Minibinder design against a Bacillota serine acetyltransferase

This site asks a binder to cover greasy side chains and glycine-rich loops at the same time. Hydrocarbon can be buried against hydrocarbon, but glycine offers little besides backbone, and polar groups that lose their water generally need a new partner. The target is serine acetyltransferase from Bacillota, possibly one domain of it, and the binder is a 71-residue minibinder that meets it with two helices.

Target sequence: MRLKDRIDYAKYIQSIDPAASSLLEVLLFYPVISAISSHRKAHRLYNKGYKTLARWISHRSRKKTGIEIHPGAKIGQYLFIDHGMGVVIGETAKIGDYVTIYHGVTLGGTGQQKNCLRHPQVGDNVLIGAGAILLGPISVGNGAKIGAGAVVLEDVKDHSTVVGSPALRTIRQKIKK

Starting binder: SEIEKKIKKLEIAQMYARENVARMLKMMRKSGKASKKEIASIERMGKQTEKNFNSWLKEARELLAEEKALQ

Predicted structure:
């Protein structure tokens, strides 16, 4: 990551995080800055075919930051991960611009099939609350808000809010018919 | 079947939840900076999450049994 890009990123985080006291604090101590910088390098190597080296870079970053991002993940601009402890972002995940992710969030996969989407596709301006689990190649629309602890197994519409449990009641209704 | 697929997804999600809680607790205890109250909060969240998944899986497995009995 170029120094200018890191500074712009840190300025963005400072503008949205009320706990940020200074630009220097964000640049030096916010784990998301380090994690994304490492991911950009790992992602580039992964796309060039250097998958083992890319995964080693991602492994080191996970050890340092507590943020696990597979080198294959496609991450847009200005992702903010608050603290980041326990965050997992899978190989075929996509995250758009201006997304906020809280601690313990999982963007997880549902299959072993290679060369296909099996992880969540998250749009722009999405907020994902602490401990939420998004699973499979679902689409999460722009501006969506995912409540803390939510388990999301189906597509989420733009600008909608999702909370709570999976939709087991819909399945029960189908069976009784 | 759709119910079987949902059960598999819930089992995978439960595995991720367990691993995330364990990882968060390990980091908090290793750092030495987390308070007893903060650690207890994560432990409580983990227990509630596990209880929720067990309830959801029980319901889904009952639905699967009902589906098979009708066929």

The structures and binding effects described here are all inferred by computation, not observed in experiments. Each variant is made from the best design so far, the current lead, and compared with it. Mutations are always in the binder.

1. N20Y+E67L. Asn20, in the binder's first helix, lies against target Gly86 and hydrogen bonds to Thr106 and the backbone of Gly104. Glu67, in the second helix, only grazes target Ile175. The predicted affinity declines from that of the current lead, which remains the starting design. The variant cannot be placed reliably on the target, so there are no new contacts to read. A bulky ring probably cannot reproduce the hydrogen bonds of a small amide so close to the target backbone, although the two mutations are not separated here.

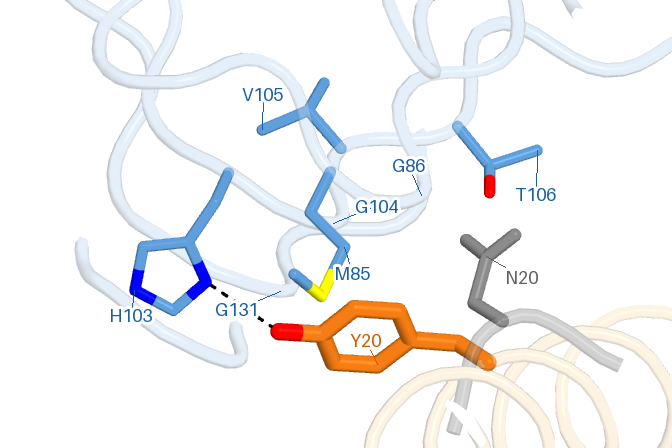
N20Y near target Gly86, Gly104 and Thr106, with the old side chain in gray, the new one in orange and target residues in blue. Here and below, any dashes link polar atoms that lie close in one sampled model; the discussion ignores those that don't recur across predictions.

2. K6S+A13N. Both sit in the first helix. Binder Lys6 forms a salt bridge with target Glu154 and rests against Ile171, while binder Ala13 brushes target Ile133, Leu135 and Val151. When you put this pair into the binder, predicted affinity falls, and neither mutation is kept. The modelled binding mode is uncertain. Serine lacks lysine's reach and charge, and asparagine would bring a polar amide to a hydrophobic patch, so either could be responsible.

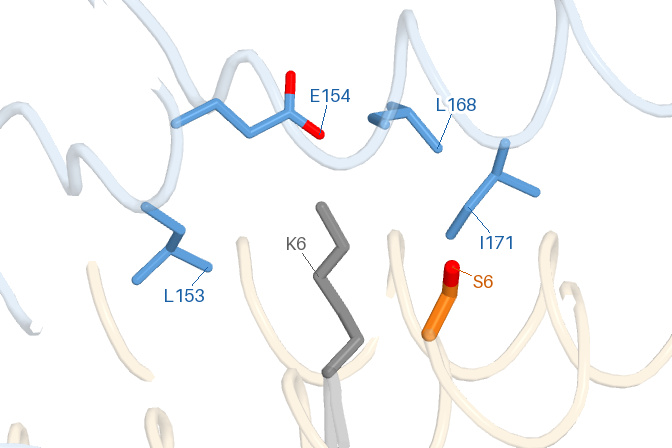
K6S with target Leu153, Glu154, Leu168 and Ile171.

3. I3V+E67V. Binder Ile3 contacts Ile171 and Ile175 on the target's C-terminal helix, and binder Glu67 just reaches Ile175. The sequence containing both valines is predicted to bind about as tightly as the current lead, and is not adopted. The shorter Val3 keeps only a glancing contact with Ile171, while Val67 settles against Ile175. A small loss may offset a small gain, or neither position may matter much.

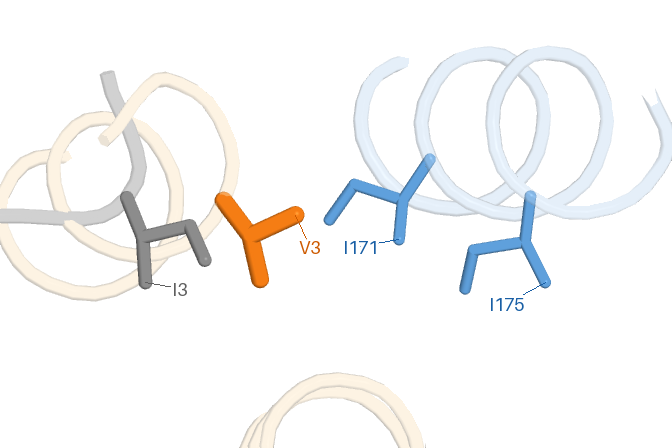
I3V beside target Ile171 and Ile175.

4. L63E. Leu63, in the binder's second helix, leans on target Arg172 and Ile175. Here the affinity prediction is a decline from the current lead, so leucine stays. No trustworthy complex emerges. You might expect glutamate to pair with the arginine, but leucine is probably using the hydrocarbon stem of that side chain, together with the isoleucine. A carboxylate would be costly to bury there.

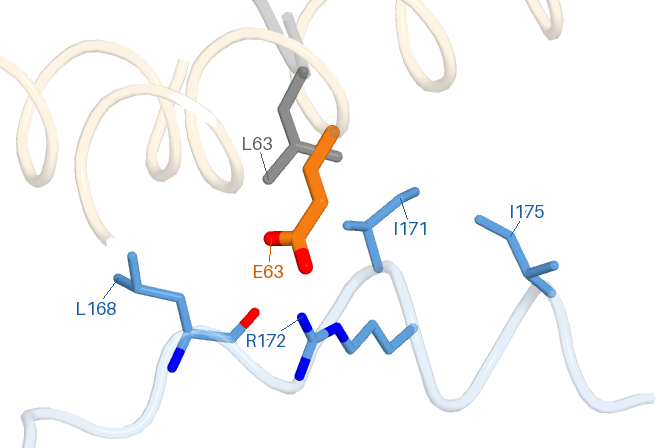
L63E with target Leu168, Ile171, Arg172 and Ile175.

5. M24L. Met24, in the binder's first helix, fits against the target loop residues Met85, Gly86 and Gly104. Put leucine here and the expected affinity falls, so the mutation is dropped. The model gives no dependable placement. Both residues are hydrophobic, which points to shape: slender, flexible methionine can probably follow a loop surface that branched leucine cannot.

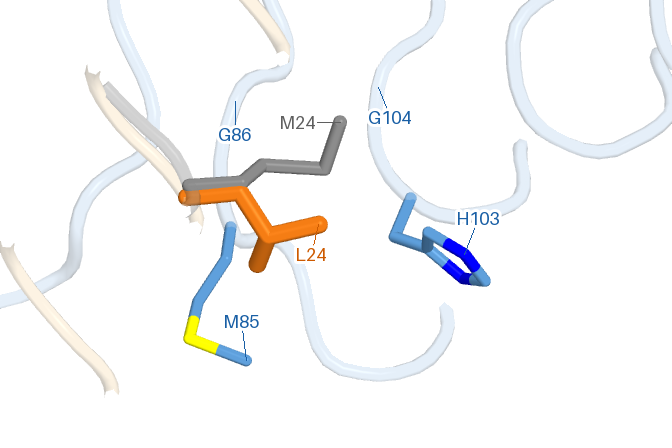
M24L near target Met85, Gly86, His103 and Gly104.

6. E67I+L70F. These residues lie at the end of the binder's second helix, and each makes only faint contact with target Ile175. The doubly mutated sequence binds with essentially unchanged tightness in the prediction, and the current lead stands. Ile67 now rests on Ile175, but binder Ile3 loses its hold on that residue, and Phe70 finds no lasting partner. Extra hydrophobic bulk at this edge seems merely to change which side chain covers Ile175.

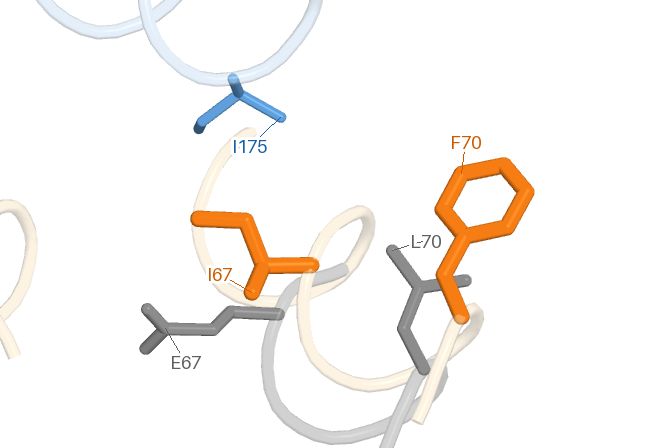
E67I+L70F beside target Ile175.

7. I3V+L63M. Binder Ile3 touches target Ile171 and Ile175, and binder Leu63 touches target Arg172 and Ile175. Computed affinity shows no real departure from the current lead, so the pair is left behind. Val3 only skims the isoleucines, whereas Met63 spreads across Leu168, Ile171, Arg172 and Ile175. The mutations may compensate for each other. Taken with L63E, this suggests that position 63 needs a nonpolar side chain, with some freedom of shape.

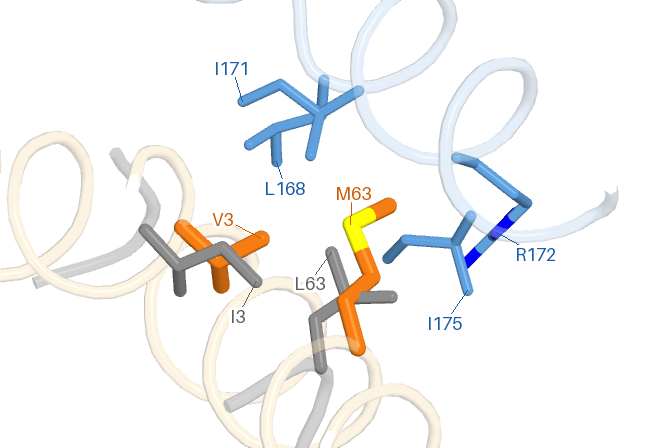
I3V+L63M with target Leu168, Ile171, Arg172 and Ile175.

8. R23K+W56Y. Arg23, in the binder's first helix, sits near the like charge of target Arg62. Trp56, in the second, covers target Val151, Ser165, Pro166 and Leu168. When you make both mutations, predicted affinity holds, and the current lead is retained. Lys23 gains a salt bridge with target Glu68 but stays close to Arg62. The smaller Tyr56 ring gives up Pro166 and keeps the rest. Binder Leu10 picks up target Leu168 as binder Glu59 releases it, and binder Ile3 leaves target Ile175. These exchanges appear to balance out.

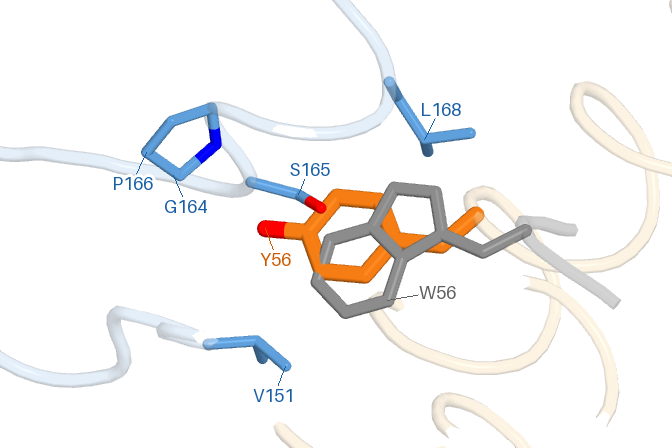
W56Y with target Val151, Gly164, Ser165, Pro166 and Leu168.

9. K6Y. Binder Lys6 pairs with target Glu154 and lies along Ile171. The sequence containing tyrosine is expected to bind about as tightly as the current lead, and does not replace it. Tyr6 gives up the salt bridge, nestles among target Leu153, Ala167, Leu168 and Ile171, and hydrogen bonds to Ser165. Binder Trp56 also reaches target Gly164. The ring's contacts plausibly repay the lost charge pair, but a longer contact list need not mean a better design.

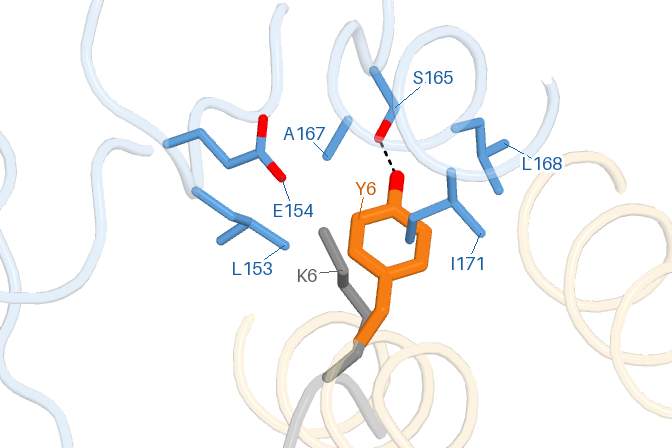
K6Y with target Leu153, Glu154, Ser165, Ala167, Leu168 and Ile171.

10. T49F. Thr49, in the binder's second helix, makes no consistent contact with the target. The affinity prediction is a large improvement, and this variant becomes the current lead. Phe49 reaches target Ile133 and Gly149. Binder Met45 and Trp56 gain target Gly131 and Gly164 respectively, while binder Met27 loses target Gly66 and binder Phe53 loses target Ile133. The likely explanation is that the ring fills space threonine leaves empty. Glycine has no side chain to get in the way, so a flat aromatic can approach the backbone while burying the nearby isoleucine.

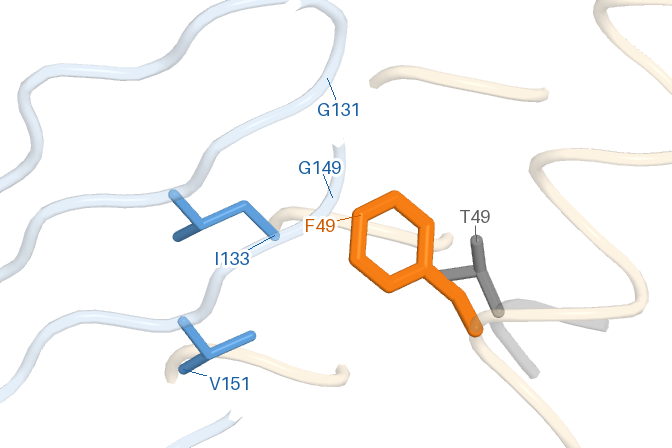
T49F with target Gly131, Ile133, Gly149 and Val151.

11. K6Y+L57F. In the lead carrying Phe49, binder Lys6 still contacts target Glu154 and Ile171, and Leu57, in the second helix, has no regular target partner. Put these two in and predicted affinity rises, so both join the current lead. Tyr6 again meets Leu153, Ala167, Leu168 and Ile171 and hydrogen bonds to Ser165, while Phe57 stays off the target. Binder Met45 gains target Ala130, Phe49 gains target Gly131, and Leu10 loses target Leu153. Since K6Y alone is neutral in the starting design, the gain could come from Phe57 acting within the binder, from Tyr6 suiting the new background, or from both.

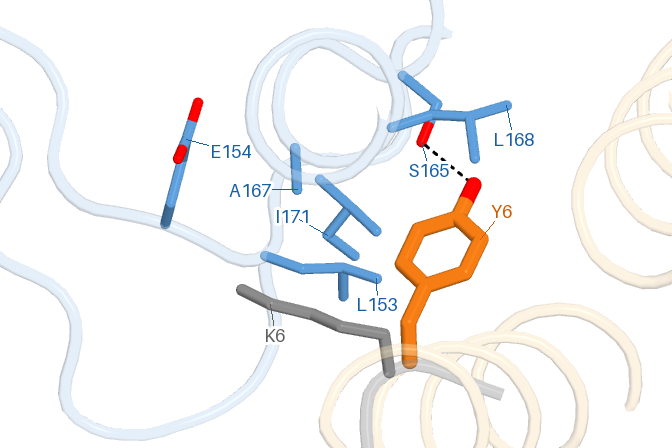
K6Y in the Phe49 background, with target Leu153, Glu154, Ser165, Ala167, Leu168 and Ile171.

12. Y16H. Tyr16, in the binder's first helix, lies over target Thr106 and Leu135 and hydrogen bonds to the backbone of Gly109. The histidine sequence is computed to bind with much the same tightness, and tyrosine is kept. His16 makes only light contact with those residues. The thinner contacts do not account for the unchanged result, though they suggest that the tyrosine's hydrogen bond is dispensable.

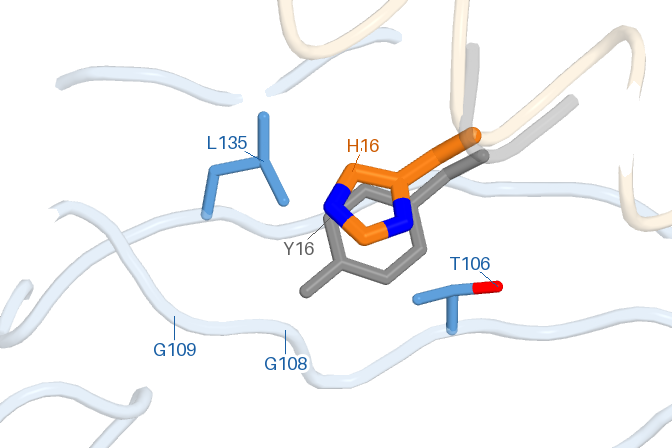
Y16H with target Thr106, Gly108, Gly109 and Leu135.

13. F53Y. Phe53, a helical turn from Phe49 in the binder, rests against target Val151. Predicted affinity improves over the current lead, and Tyr53 is carried forward. It touches the same valine, with no hydrogen bond to the target. The changes come elsewhere: binder Leu10 gains Val151, and binder Ala13 closes in on target Ile133 and Val151. Meanwhile binder Tyr16 loses its bond to target Gly109, and binder Met24 and Met45 lose target Gly86 and Ala130 respectively. The first helix may be seated a little differently, but the tyrosine's own contacts do not explain the gain.

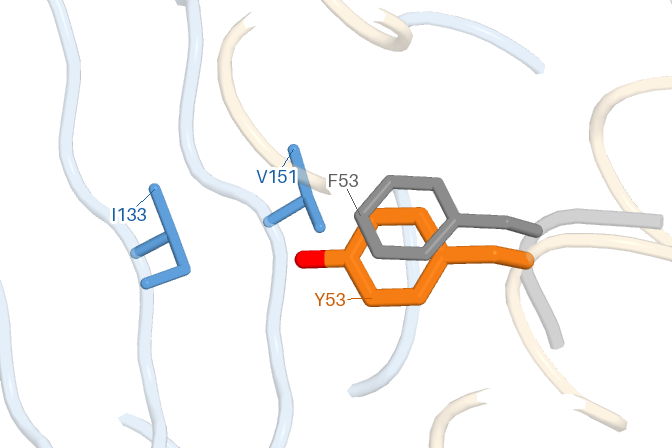
F53Y beside target Ile133 and Val151.

14. E59R. Glu59, in the binder's second helix, touches target Leu168 and Arg172 and forms a salt bridge with the latter. When you reverse its charge, modelled affinity holds, and the lead keeps its glutamate. Arg59 loses those contacts and sits near the like charge of Arg172. Perhaps water screens this pair enough that neither attraction nor repulsion counts for much.

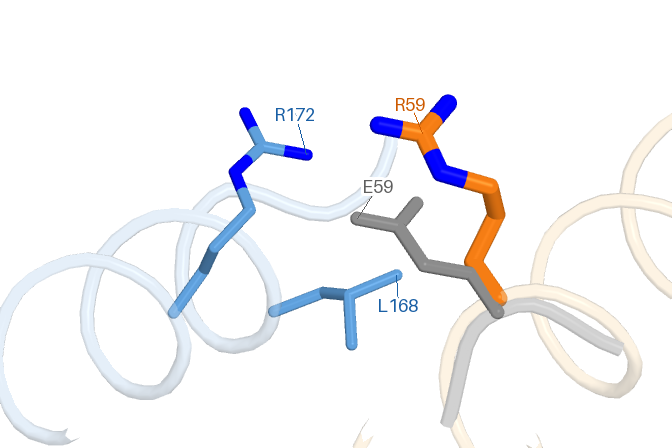
E59R near target Leu168 and Arg172.

15. K9E. Lys9, in the binder's first helix, lies against target Thr110 and Leu153. The sequence containing glutamate is predicted to bind about equally tightly, and is not taken forward. Glu9 touches the same residues. The contact probably uses the methylene groups that both side chains share, leaving the charged tip free.

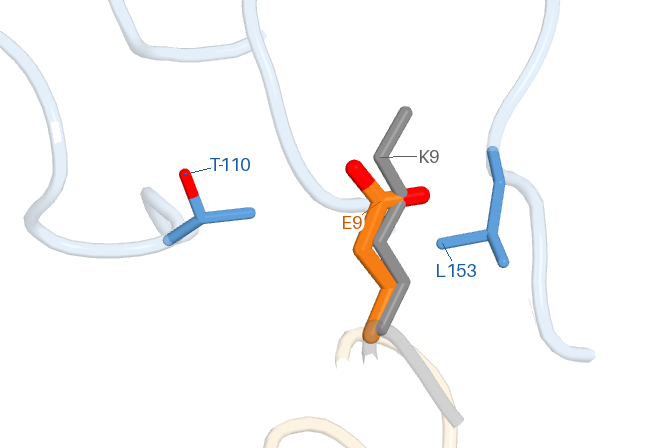
K9E with target Thr110 and Leu153.

16. K8P. Lys8, also in the binder's first helix, has no persistent contact with the target. The affinity prediction shows no appreciable departure from the current lead, so lysine stays. Pro8 does not engage the target either, which may explain the tolerance. Still, proline lacks the backbone NH that a helix uses for hydrogen bonding, so this result says little about whether the fold would be as stable.

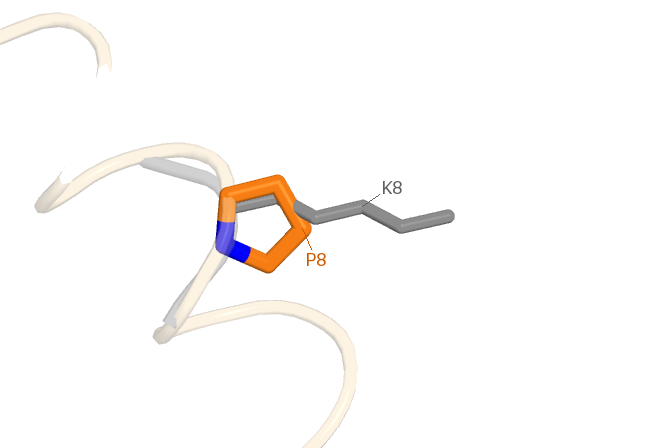
K8P, with no target residue close enough to be drawn.

17. L10V. Leu10, in the binder's first helix, contacts target Val151. Put valine here and predicted affinity falls, so leucine is retained. Val10 touches target Pro166 instead. Binder Tyr6 and Trp56 also gain contacts with Pro166, and Tyr6 hydrogen bonds to target Glu154. However, binder Glu2 and Ile3 both leave target Ile171, and Glu2 loses its salt bridge with target Lys174. The shorter, beta-branched side chain probably lets the start of the helix shift, costing more than the new contacts return.

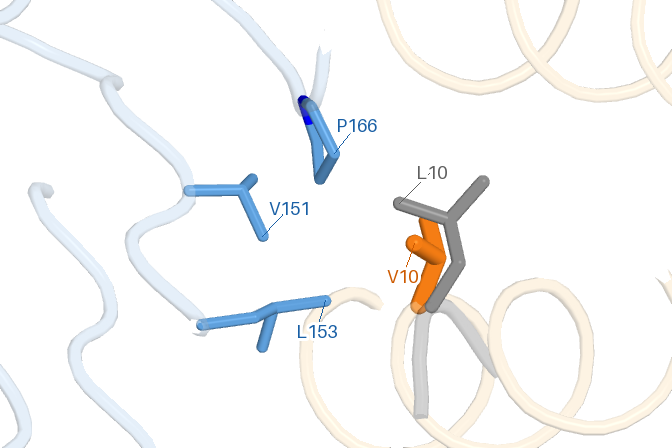
L10V with target Val151, Leu153 and Pro166.

The best design overall is variant 13, which carries K6Y+T49F+F53Y+L57F. It is predicted to bind far better than the starting design, and its interface is modelled with confidence.

Final binder: SEIEKYIKKLEIAQMYARENVARMLKMMRKSGKASKKEIASIERMGKQFEKNYNSWFKEARELLAEEKALQ

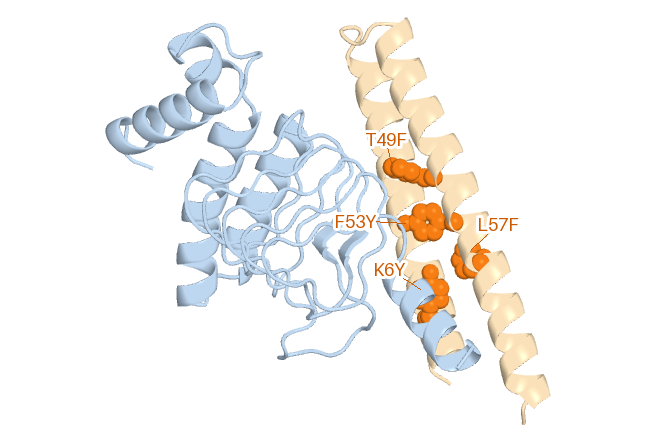
The final complex, with the target in pale blue, the binder in pale orange and the side chains that differ from the start as orange spheres.

What the predictions favor is close nonpolar coverage of the target surface around Ile133, Gly149 and Val151. The strongest evidence is for phenylalanine at binder position 49. Around it, they prefer tyrosine to phenylalanine at 53 and leucine to valine at 10, with small Ala13 fitting against the same patch. Binder Tyr6 and Phe57 are favored as a pair, and binder position 56 holds an aromatic ring in every variant.

At the target's glycine-rich loops, the predictions favor keeping binder Met24 and, less certainly, the hydrogen-bonding Asn20. Against the target's C-terminal helix, binder position 63 needs a nonpolar residue such as leucine or methionine. Charge at binder positions 9 and 59 appears to matter little, and added hydrophobic bulk at 67 and 70 brings no predicted gain. Avoid glutamate at 63, leucine at 24 and valine at 10, and be wary of a large ring at 20, serine at 6 or asparagine at 13, each of which appears only in a double mutant with weaker predicted binding.